# Mutating a minibinder against a LysM domain protein

The target is a LysM domain-containing protein from Oscillospiraceae.

Target sequence: MEMVTYTVRPGNTLYAIAQFFGTTVKKIAEANGLSCPYTIYPGQQLVLPIDQIKSPRYYVVRPGDTIVSIADRYGLELENILALNNLEDPNIIYPGQILRLTK

The starting design is a helical minibinder of 94 residues: SLEGLSEPELVARFRRFARELGERAEEYFGPRSRDLRSFRRVAAAILEEALREGDWEDAFVSLASYFMSLVQARYPGDPAFLAAVAAELTRLHQ

Predicted starting complex, target first:
């Protein structure tokens, strides 16, 4: 479990923050002592518990990455990554490219 | 509590919660508002994810927090109203 600190911006919601960082609203709420109504405010610092075993929803391709190596790293099915990103050739990805790893 | 409930029971409870919050959202934001449409879209997405992932506690927490975020954004200068909504949300969140 990795802990990332994030500063809430105007218009943020816990739902959108959780989606962006690949975690859950429940985990954020627990880590930050939030209970119903789960209120957050701009400027508030949140601790975001991120499970390093579970894949992020979005991944930025790094030099040397392959679809196979990314799939192996996160325990994902290669075919699912290809479908989510409309990739015809699994061997053609570029550093800086954003891949969707989960639905 | 959600412990021990079957998936059909969990779906039924989530749909009831979403309907009750949606009625409040319609009242607070209006039937043709962008916020009501956003609430309904997010509720559907949360349900779909809960069916796929099985984390129903997160589904209820996610919807409650999203609803409250919309109300806070719409009524930022009305702490008495926000407190009343929070109290109602807490009652509905069971």
């Amino acid at each position: 479990m990795e802990m990332v600190t994030y500063t809430v911006r105007p218009g943020n919601t816990l739902y959108a923050i959780a989606q962006f960082f690949g975690t859950t609203v429940k985990k954020i709420a627990e880590a930050n002592g939030l209970s119903c109504p789960y209120t957050i405010y701009p400027g508030q610092q949140l601790v975001l518990p991120i499970d390093q075993i579970k894949s992020p929803r979005y991944y930025v391709v790094r030099p040397g990455d392959t679809i196979v190596s990314i799939a192996d790293r996160y325990g994902l099915e290669l075919e699912n990554i290809l479908a989510l990103n409309n990739l015809e050739d699994p061997n053609i990805i570029y550093p800086g490219q954003i891949l969707r790893l989960t639905k | 509590s959600l412990e021990g409930l079957s998936e059909p029971e969990l779906v039924a409870r989530f749909r009831r919660f979403a309907r009750e919050l949606g009625e409040r959202a319609e009242e607070y934001f209006g039937p043709r508002s962008r916020d009501l449409r956003s609430f309904r879209r997010v509720a559907a997405a949360i349900l779909e994810e809960a069916l796929r992932e099985g984390d129903w506690e997160d589904a209820f927490v996610s919807l409650a927090s999203y609803f409250m975020s919309l109300v806070q954004a719409r009524y930022p200068g009305d702490p008495a109203f926000l407190a009343a909504v929070a109290a109602e949300l807490t009652r509905l969140h069971q």

The site on the target combines helical residues, including Tyr15, Val25 and Lys26, with loop residues Thr13, Thr24 and the stretch from Cys36 to Tyr41. The binder lays its third helix across this surface, with helix 2 beside target Tyr15 and helix 4 beside target Cys36 and Pro37. All structures and binding effects here come from computation rather than measurement.

Mutations are always in the binder, and each mutant is compared with the parent sequence, the best design up to that point.

## 1. Ala45Glu and Asp58Asn

Benchmarked against the starting design, this mutant ranks higher for predicted binding. On helix 2, Ala45 only grazes target Tyr15, while the longer glutamate hydrogen-bonds to it. On helix 3, Asn58 drops a negative charge but keeps the aspartate's contacts, resting on target Thr24 and Lys26 and hydrogen-bonding to the backbone of Val25 and Lys26. The new bond may explain the gain, though either mutation could contribute. Both enter the parent sequence.

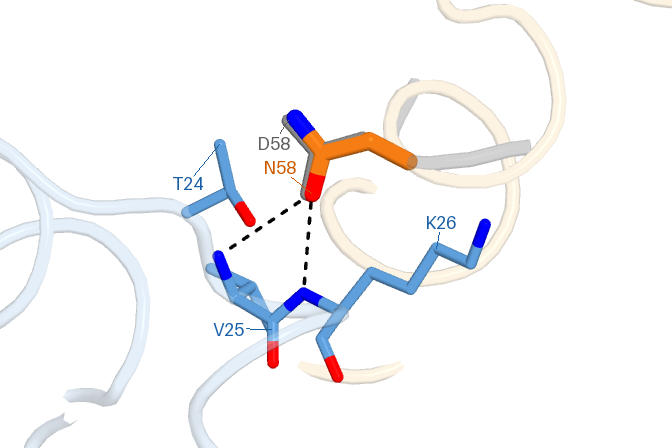
Asp58Asn beside target Thr24, Val25 and Lys26, with the old side chain in gray, the new one in orange and target residues in blue. The close-ups each come from a single predicted structure, whose polar contacts are dashed; the text follows the consensus of the predictions, so the two can differ.

## 2. Met68Ser and Ser69Leu

This mutant's predicted binding is weaker than the parent's. In helix 3, Ser68 keeps methionine's contact with target Pro37 and adds a hydrogen bond to its backbone, while Leu69 reaches target Ile40 as well as Thr13. Binder Gln72 gains hydrogen bonds too. However, binder Ala64, Leu89 and His93 lose their packing against target Tyr38, Pro37 and Cys36, respectively, which may outweigh those additions. The parent stays.

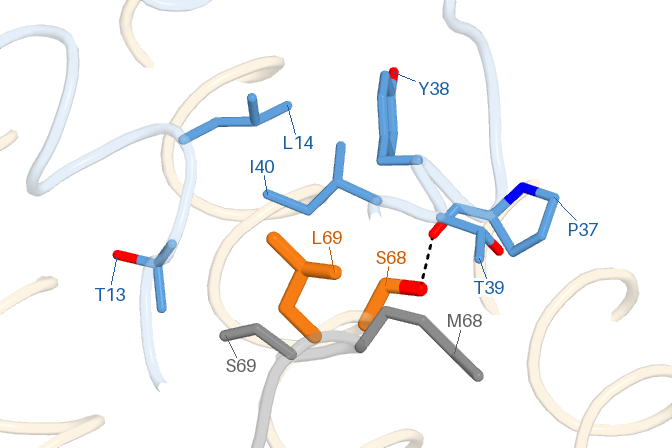
Met68Ser and Ser69Leu near target Thr13, Pro37 and Ile40.

## 3. Ser62Ala and Met68Trp

These helix 3 mutations are predicted to enhance binding. Ala62 sits against target Val25 as serine does, and its methyl group plausibly suits that nonpolar neighbor better. Trp68 preserves the contact with target Pro37 and adds a hydrogen bond to Thr39: an indole offers both a broad face for packing and an NH donor. Their separate contributions are unknown, and both join the parent sequence.

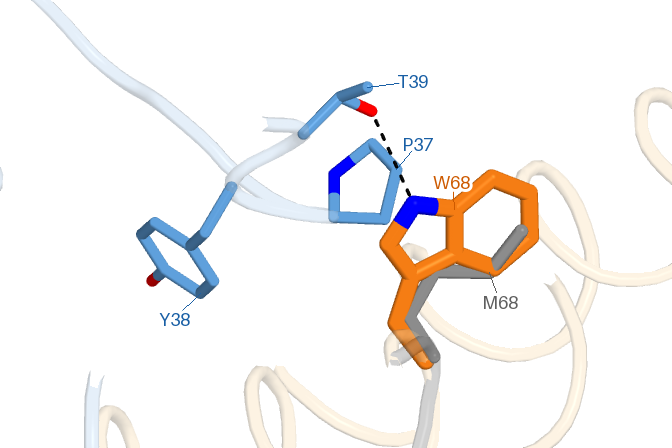
Met68Trp beside target Pro37, Tyr38 and Thr39.

## 4. Asp55Glu and Val61Phe

Against the updated parent, this mutant ranks far lower for predicted binding. Val61, in helix 3, nestles against target Val25 and Tyr38, and phenylalanine extends that reach to Lys26 and Ala29. In a binder loop, Glu55 loses aspartate's faint contact with target Lys26. The contacts alone do not explain so large a drop, although the ring may be too bulky to sit comfortably. Neither mutation is kept.

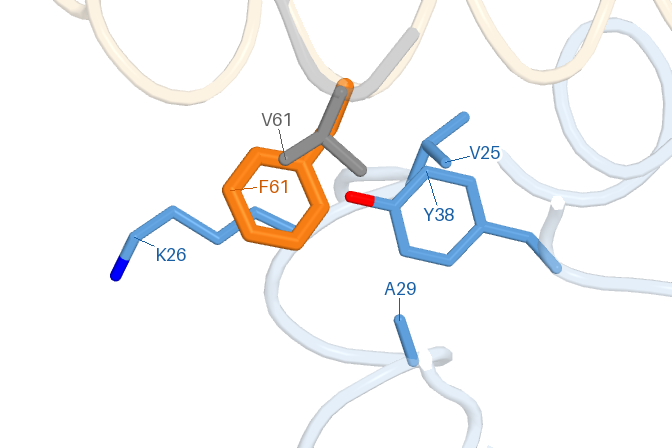
Val61Phe among target Val25, Lys26, Ala29 and Tyr38.

## 5. Glu57Tyr and Ser65Val

Modelled binding here is far weaker than the parent's. In the parent's helix 3, Glu57 forms a salt bridge with target Lys26, and Ser65 lies against target Tyr38. Tyrosine cannot supply the negative charge, and branched valine may crowd the serine's space. These are inferences, since the mutant cannot be placed reliably on the target. It is set aside.

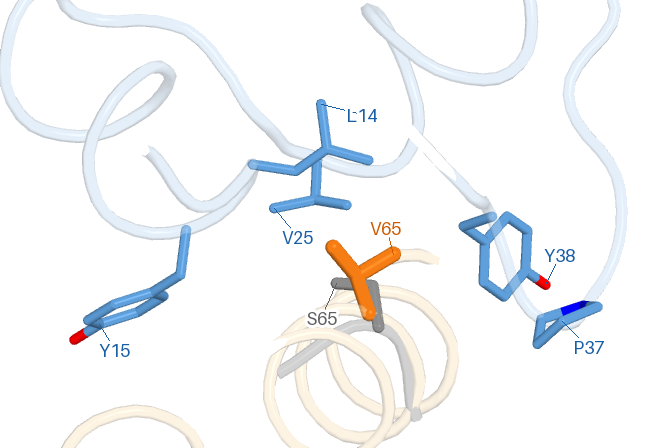
Ser65Val overlaid on the parent's pose, near target Leu14, Val25 and Tyr38.

## 6. Val42Leu and Val61Thr

The expected result of this pair is impaired binding. Leu42, on helix 2, still meets target Tyr15, but that tyrosine loses its hydrogen bond with binder Glu45 and its packing with binder Tyr66. Perhaps the longer leucine disturbs their arrangement. Thr61 keeps valine's contacts with target Val25 and Tyr38, while bringing a hydroxyl into largely nonpolar surroundings. The parent is unchanged.

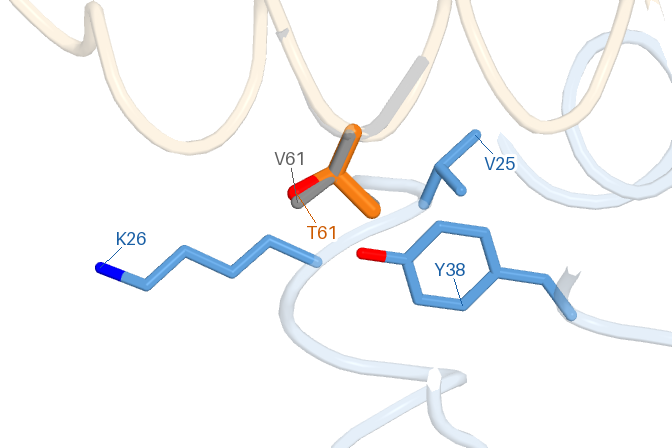
Val61Thr near target Val25, Lys26 and Tyr38, with the parent overlaid on the mutant's pose.

## 7. Arg15Glu and Asp35Glu

This mutant ranks about level with the parent for predicted binding. Positions 15 and 35, in binder helices 1 and 2, have no lasting contact with the target before or after mutation. A salt bridge appears elsewhere, between binder Glu53 and target Lys54, without evident benefit. The mutations are not carried forward.

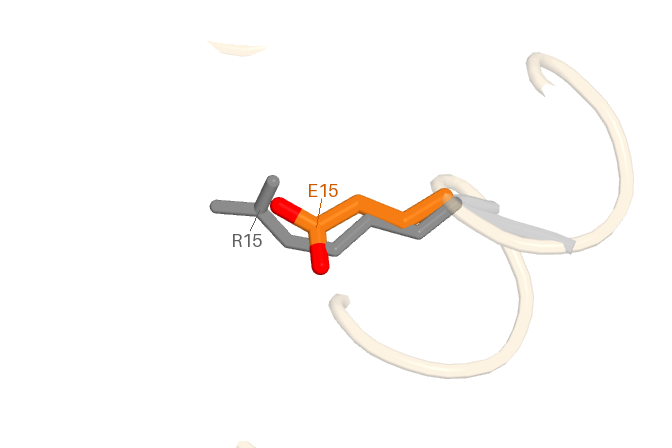
Arg15Glu, with no target residue close enough to draw.

## 8. Ile46Trp and Glu57Trp

With these tryptophans, computed binding is much weaker than the parent's, and no dependable bound structure emerges. The parent's Ile46, on helix 2, leans on target Tyr15, where an indole may be too large. Trp57 also removes the charge that pairs with target Lys26, as Tyr57 does in mutant 5. Both are dropped.

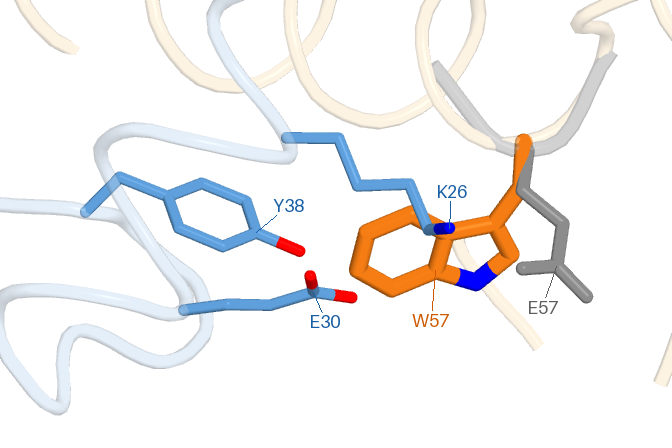
Glu57Trp overlaid on the parent's pose, near target Lys26, Glu30 and Tyr38.

## 9. Glu45Val and Ser65Val

Introducing these valines is predicted to impair binding severely. The mutant's position on the target is uncertain, but Val45 has no side-chain group to replace glutamate's hydrogen bond to target Tyr15. Val65 again puts a branched group where a small serine meets target Tyr38. The parent stands.

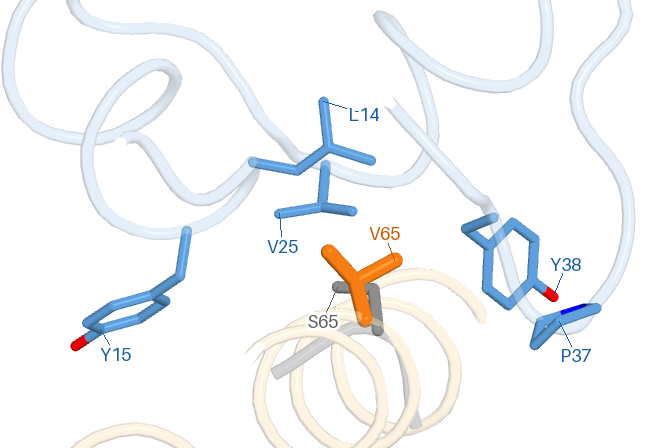
Ser65Val on the parent's pose, with target Tyr15, Pro37 and Tyr38.

## 10. Asn58Leu and Val61Leu

Compared with the parent, this mutant ranks far lower for modelled binding and has no reliable docking arrangement. Leucine is close to asparagine in size, but lacks the amide that lets Asn58 hydrogen-bond to the target backbone at Val25 and Lys26. Leu61 stays nonpolar, yet may fit target Val25 and Tyr38 less neatly than valine. Neither is retained.

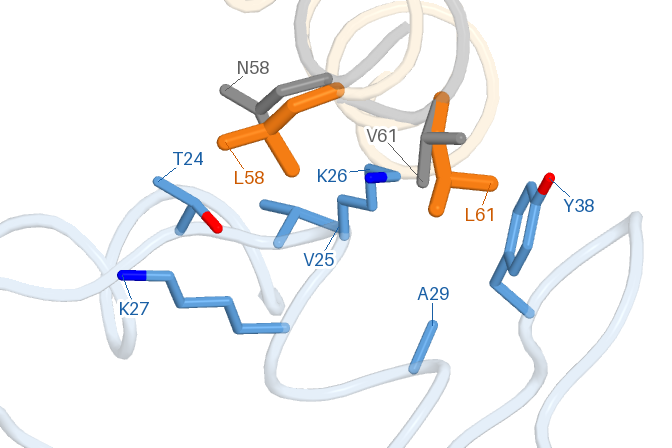
Asn58Leu and Val61Leu on the parent's pose, near target Thr24, Val25, Lys26 and Tyr38.

## 11. Gln72Arg and Thr90Ile

Binding for this pair is predicted to be far weaker than the parent's. Both positions lie at the interface's edge: Gln72 on helix 3 brushes target Thr39, Ile40 and Tyr41, and Thr90 on helix 4 just reaches target Cys36. The mutations add charge and nonpolar bulk, respectively. Such light contacts do not explain the loss, and the mutant's complex is too uncertain to help. The parent remains.

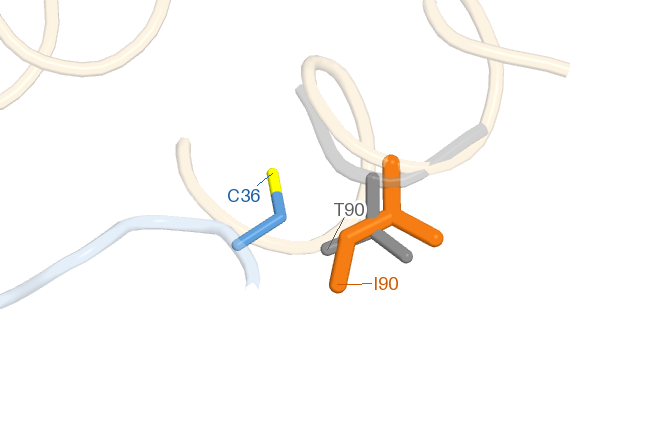
Thr90Ile on the parent's pose, beside target Cys36.

## 12. Ser65Val and Tyr66Leu

Changing these helix 3 neighbors sharply impairs computed binding and leaves the binder's placement unresolved. The parent's Tyr66 rests against target Thr13 and Tyr15, and leucine lacks its broad aromatic surface. Ser65Val has now fared poorly alongside three different mutations, which suggests a tight space by target Tyr38, although it is never tested alone. Both are discarded.

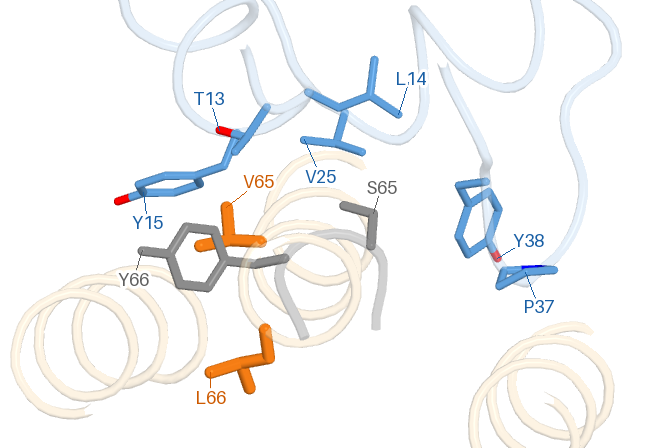
Ser65Val and Tyr66Leu on the parent's pose, near target Thr13, Tyr15 and Tyr38.

## 13. Gln72Arg and His93Leu

This mutant ranks far below the parent for predicted binding. His93, on helix 4, lies against target Cys36 and Tyr38 and hydrogen-bonds to the tyrosine. The mutant docks differently, with Leu93 against target Tyr58 and Ile98, and Arg72 losing even glutamine's light contacts. Histidine may help hold the original orientation, but Gln72Arg, shared with mutant 11, could also be responsible. Neither is kept.

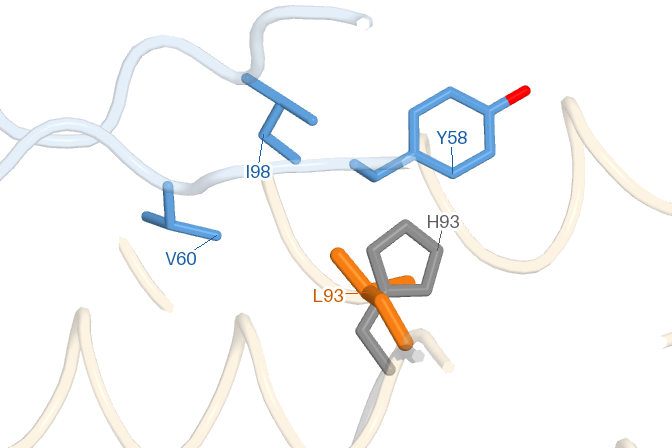
His93Leu near target Tyr58, Val60 and Ile98, with the parent overlaid on the mutant's pose.

## 14. Glu45Ala and Ala62Val

Expected binding is much weaker for this mutant than for the parent. Returning to Ala45 gives up the hydrogen bond to target Tyr15. Val62 now touches that tyrosine as well as target Val25, while binder Ile46 loses its contact with the tyrosine. Extra bulk at position 62 may therefore disturb the packing next door. The parent sequence holds.

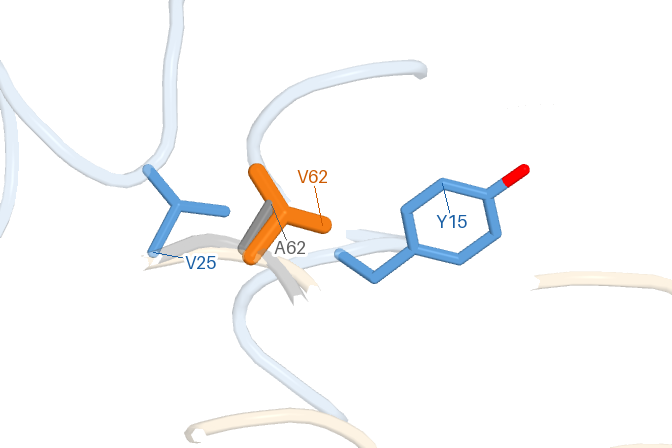
Ala62Val beside target Tyr15 and Val25.

## 15. Ser69Asn and Leu89Met

These mutations bring a large predicted impairment in binding. Asn69 keeps serine's contact with target Thr13 and adds a hydrogen bond to the backbone of Leu14. On helix 4, Met89 covers target Cys36 and Pro37 as leucine does. Elsewhere, binder Ser65 gains contact with target Leu14, and binder His93 stops packing against target Tyr38. That loss may matter, but hardly explains the whole drop. The pair is left behind.

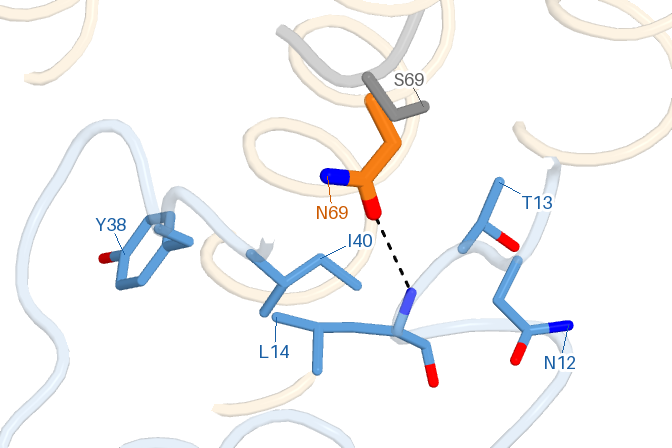
Ser69Asn near target Thr13, Leu14 and Ile40.

## 16. Asn58Leu and Val61Ala

Set against the parent, this mutant ranks far lower for computed binding, with no trustworthy model of the complex. Leu58 again removes the polar group facing the target backbone at Val25 and Lys26. Ala61 may leave a gap against target Val25 and Tyr38, though the leucine shared with mutant 10 could account for both results. The parent stays.

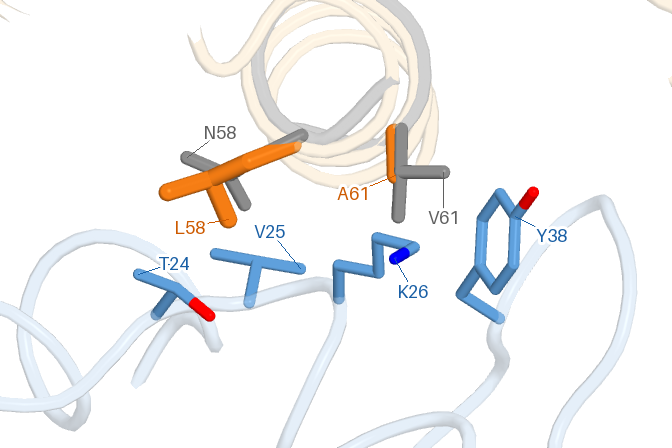
Asn58Leu and Val61Ala on the parent's pose, near target Thr24, Val25, Lys26 and Tyr38.

## 17. Ser65Arg and Leu89Met

Here predicted binding is far weaker than the parent's, and the bound arrangement is unclear. Long, charged arginine probably struggles to fit where Ser65 meets target Tyr38. Met89 replaces the leucine against target Cys36 and Pro37 with a more flexible chain, and its presence in mutant 15 makes it a suspect too. Neither goes forward.

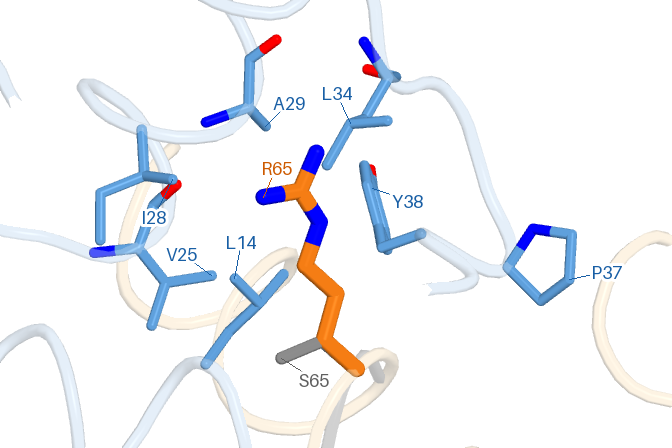
Ser65Arg on the parent's pose, among target Leu14, Val25, Ile28, Leu34 and Tyr38.

## 18. Val42Gly and Glu49Leu

The modelled effect of these helix 2 mutations is impaired binding. Glycine loses valine's packing against target Tyr15 and also tends to destabilize helices. Leu49 gives up glutamate's glancing contact with target Gln19. Reduced coverage of the tyrosine is a plausible cause, and the parent is retained.

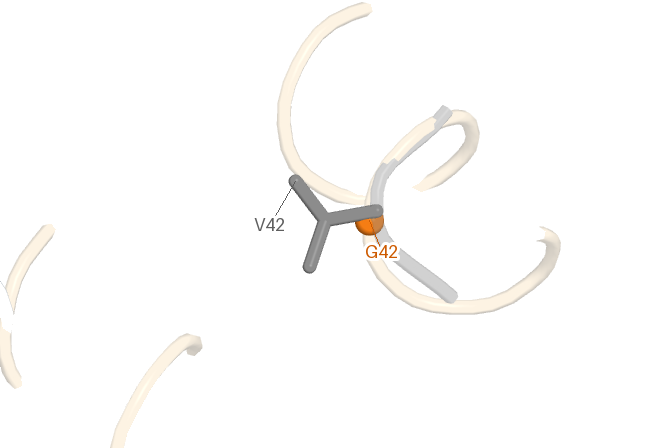
Val42Gly, with the parent overlaid on the mutant's pose and no target residue close enough to draw.

## 19. Glu49Arg and Ala62Asn

Relative to the parent, this mutant ranks far lower for predicted binding and cannot be positioned with confidence. Arg49 reverses a charge near target Gln19, while Asn62 puts a larger, polar group where alanine meets target Val25. Together with mutant 14, this suggests little spare room at binder position 62. Neither mutation is adopted.

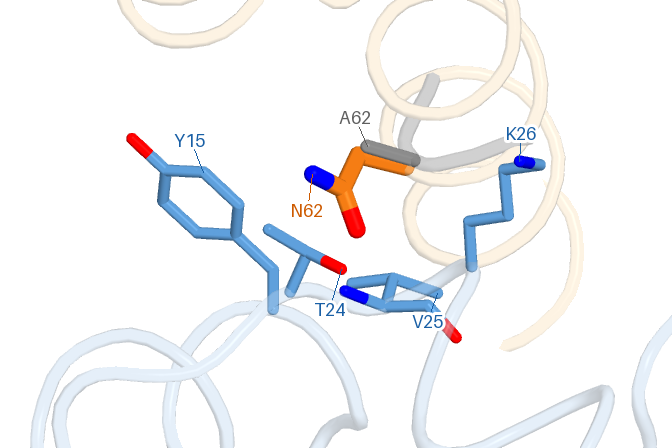
Ala62Asn on the parent's pose, near target Tyr15, Thr24, Val25 and Lys26.

## What this target wants from a binder

The best design is mutant 3, which carries Ala45Glu, Asp58Asn, Ser62Ala and Met68Trp. Its predicted binding is far better than the starting design's, and its interface is modelled with confidence.

Final sequence: SLEGLSEPELVARFRRFARELGERAEEYFGPRSRDLRSFRRVAAEILEEALREGDWENAFVALASYFWSLVQARYPGDPAFLAAVAAELTRLHQ

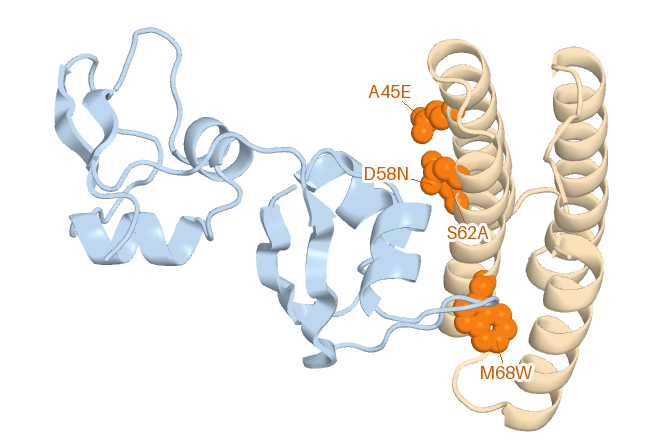
The final complex, with the target in pale blue, the binder in pale orange and side chains that differ from the start as orange spheres.

Because mutations come in pairs, the preferences of individual positions are inferred. Along binder helix 3, the predictions favor acidic Glu57 opposite target Lys26, and a compact hydrogen-bonding residue, Asn58, against the target backbone. They favor a close fit over target Val25 and Tyr38, with valine at binder position 61 and small side chains at 62 and 65. Aromatic residues suit the next stretch, with binder Tyr66 against target Thr13 and Tyr15, and binder Trp68 against target Pro37 and Thr39. Beside them, small Ser69 is preferred.

On the flanks, the predictions favor surrounding target Tyr15 with the binder's medium-sized, nonpolar Val42 and Ile46 and hydrogen-bonding Glu45. The target loop from Cys36 to Tyr38 is met by the binder's nonpolar Ala86 and Leu89, and by His93, which both packs and hydrogen-bonds.

The predictions disfavor designs that enlarge binder positions 62 or 65, replace Val61, remove the polar groups at 45, 57, 58 or 93, or put arginine at 72 or methionine at 89. They favor new contacts that leave the existing packing intact.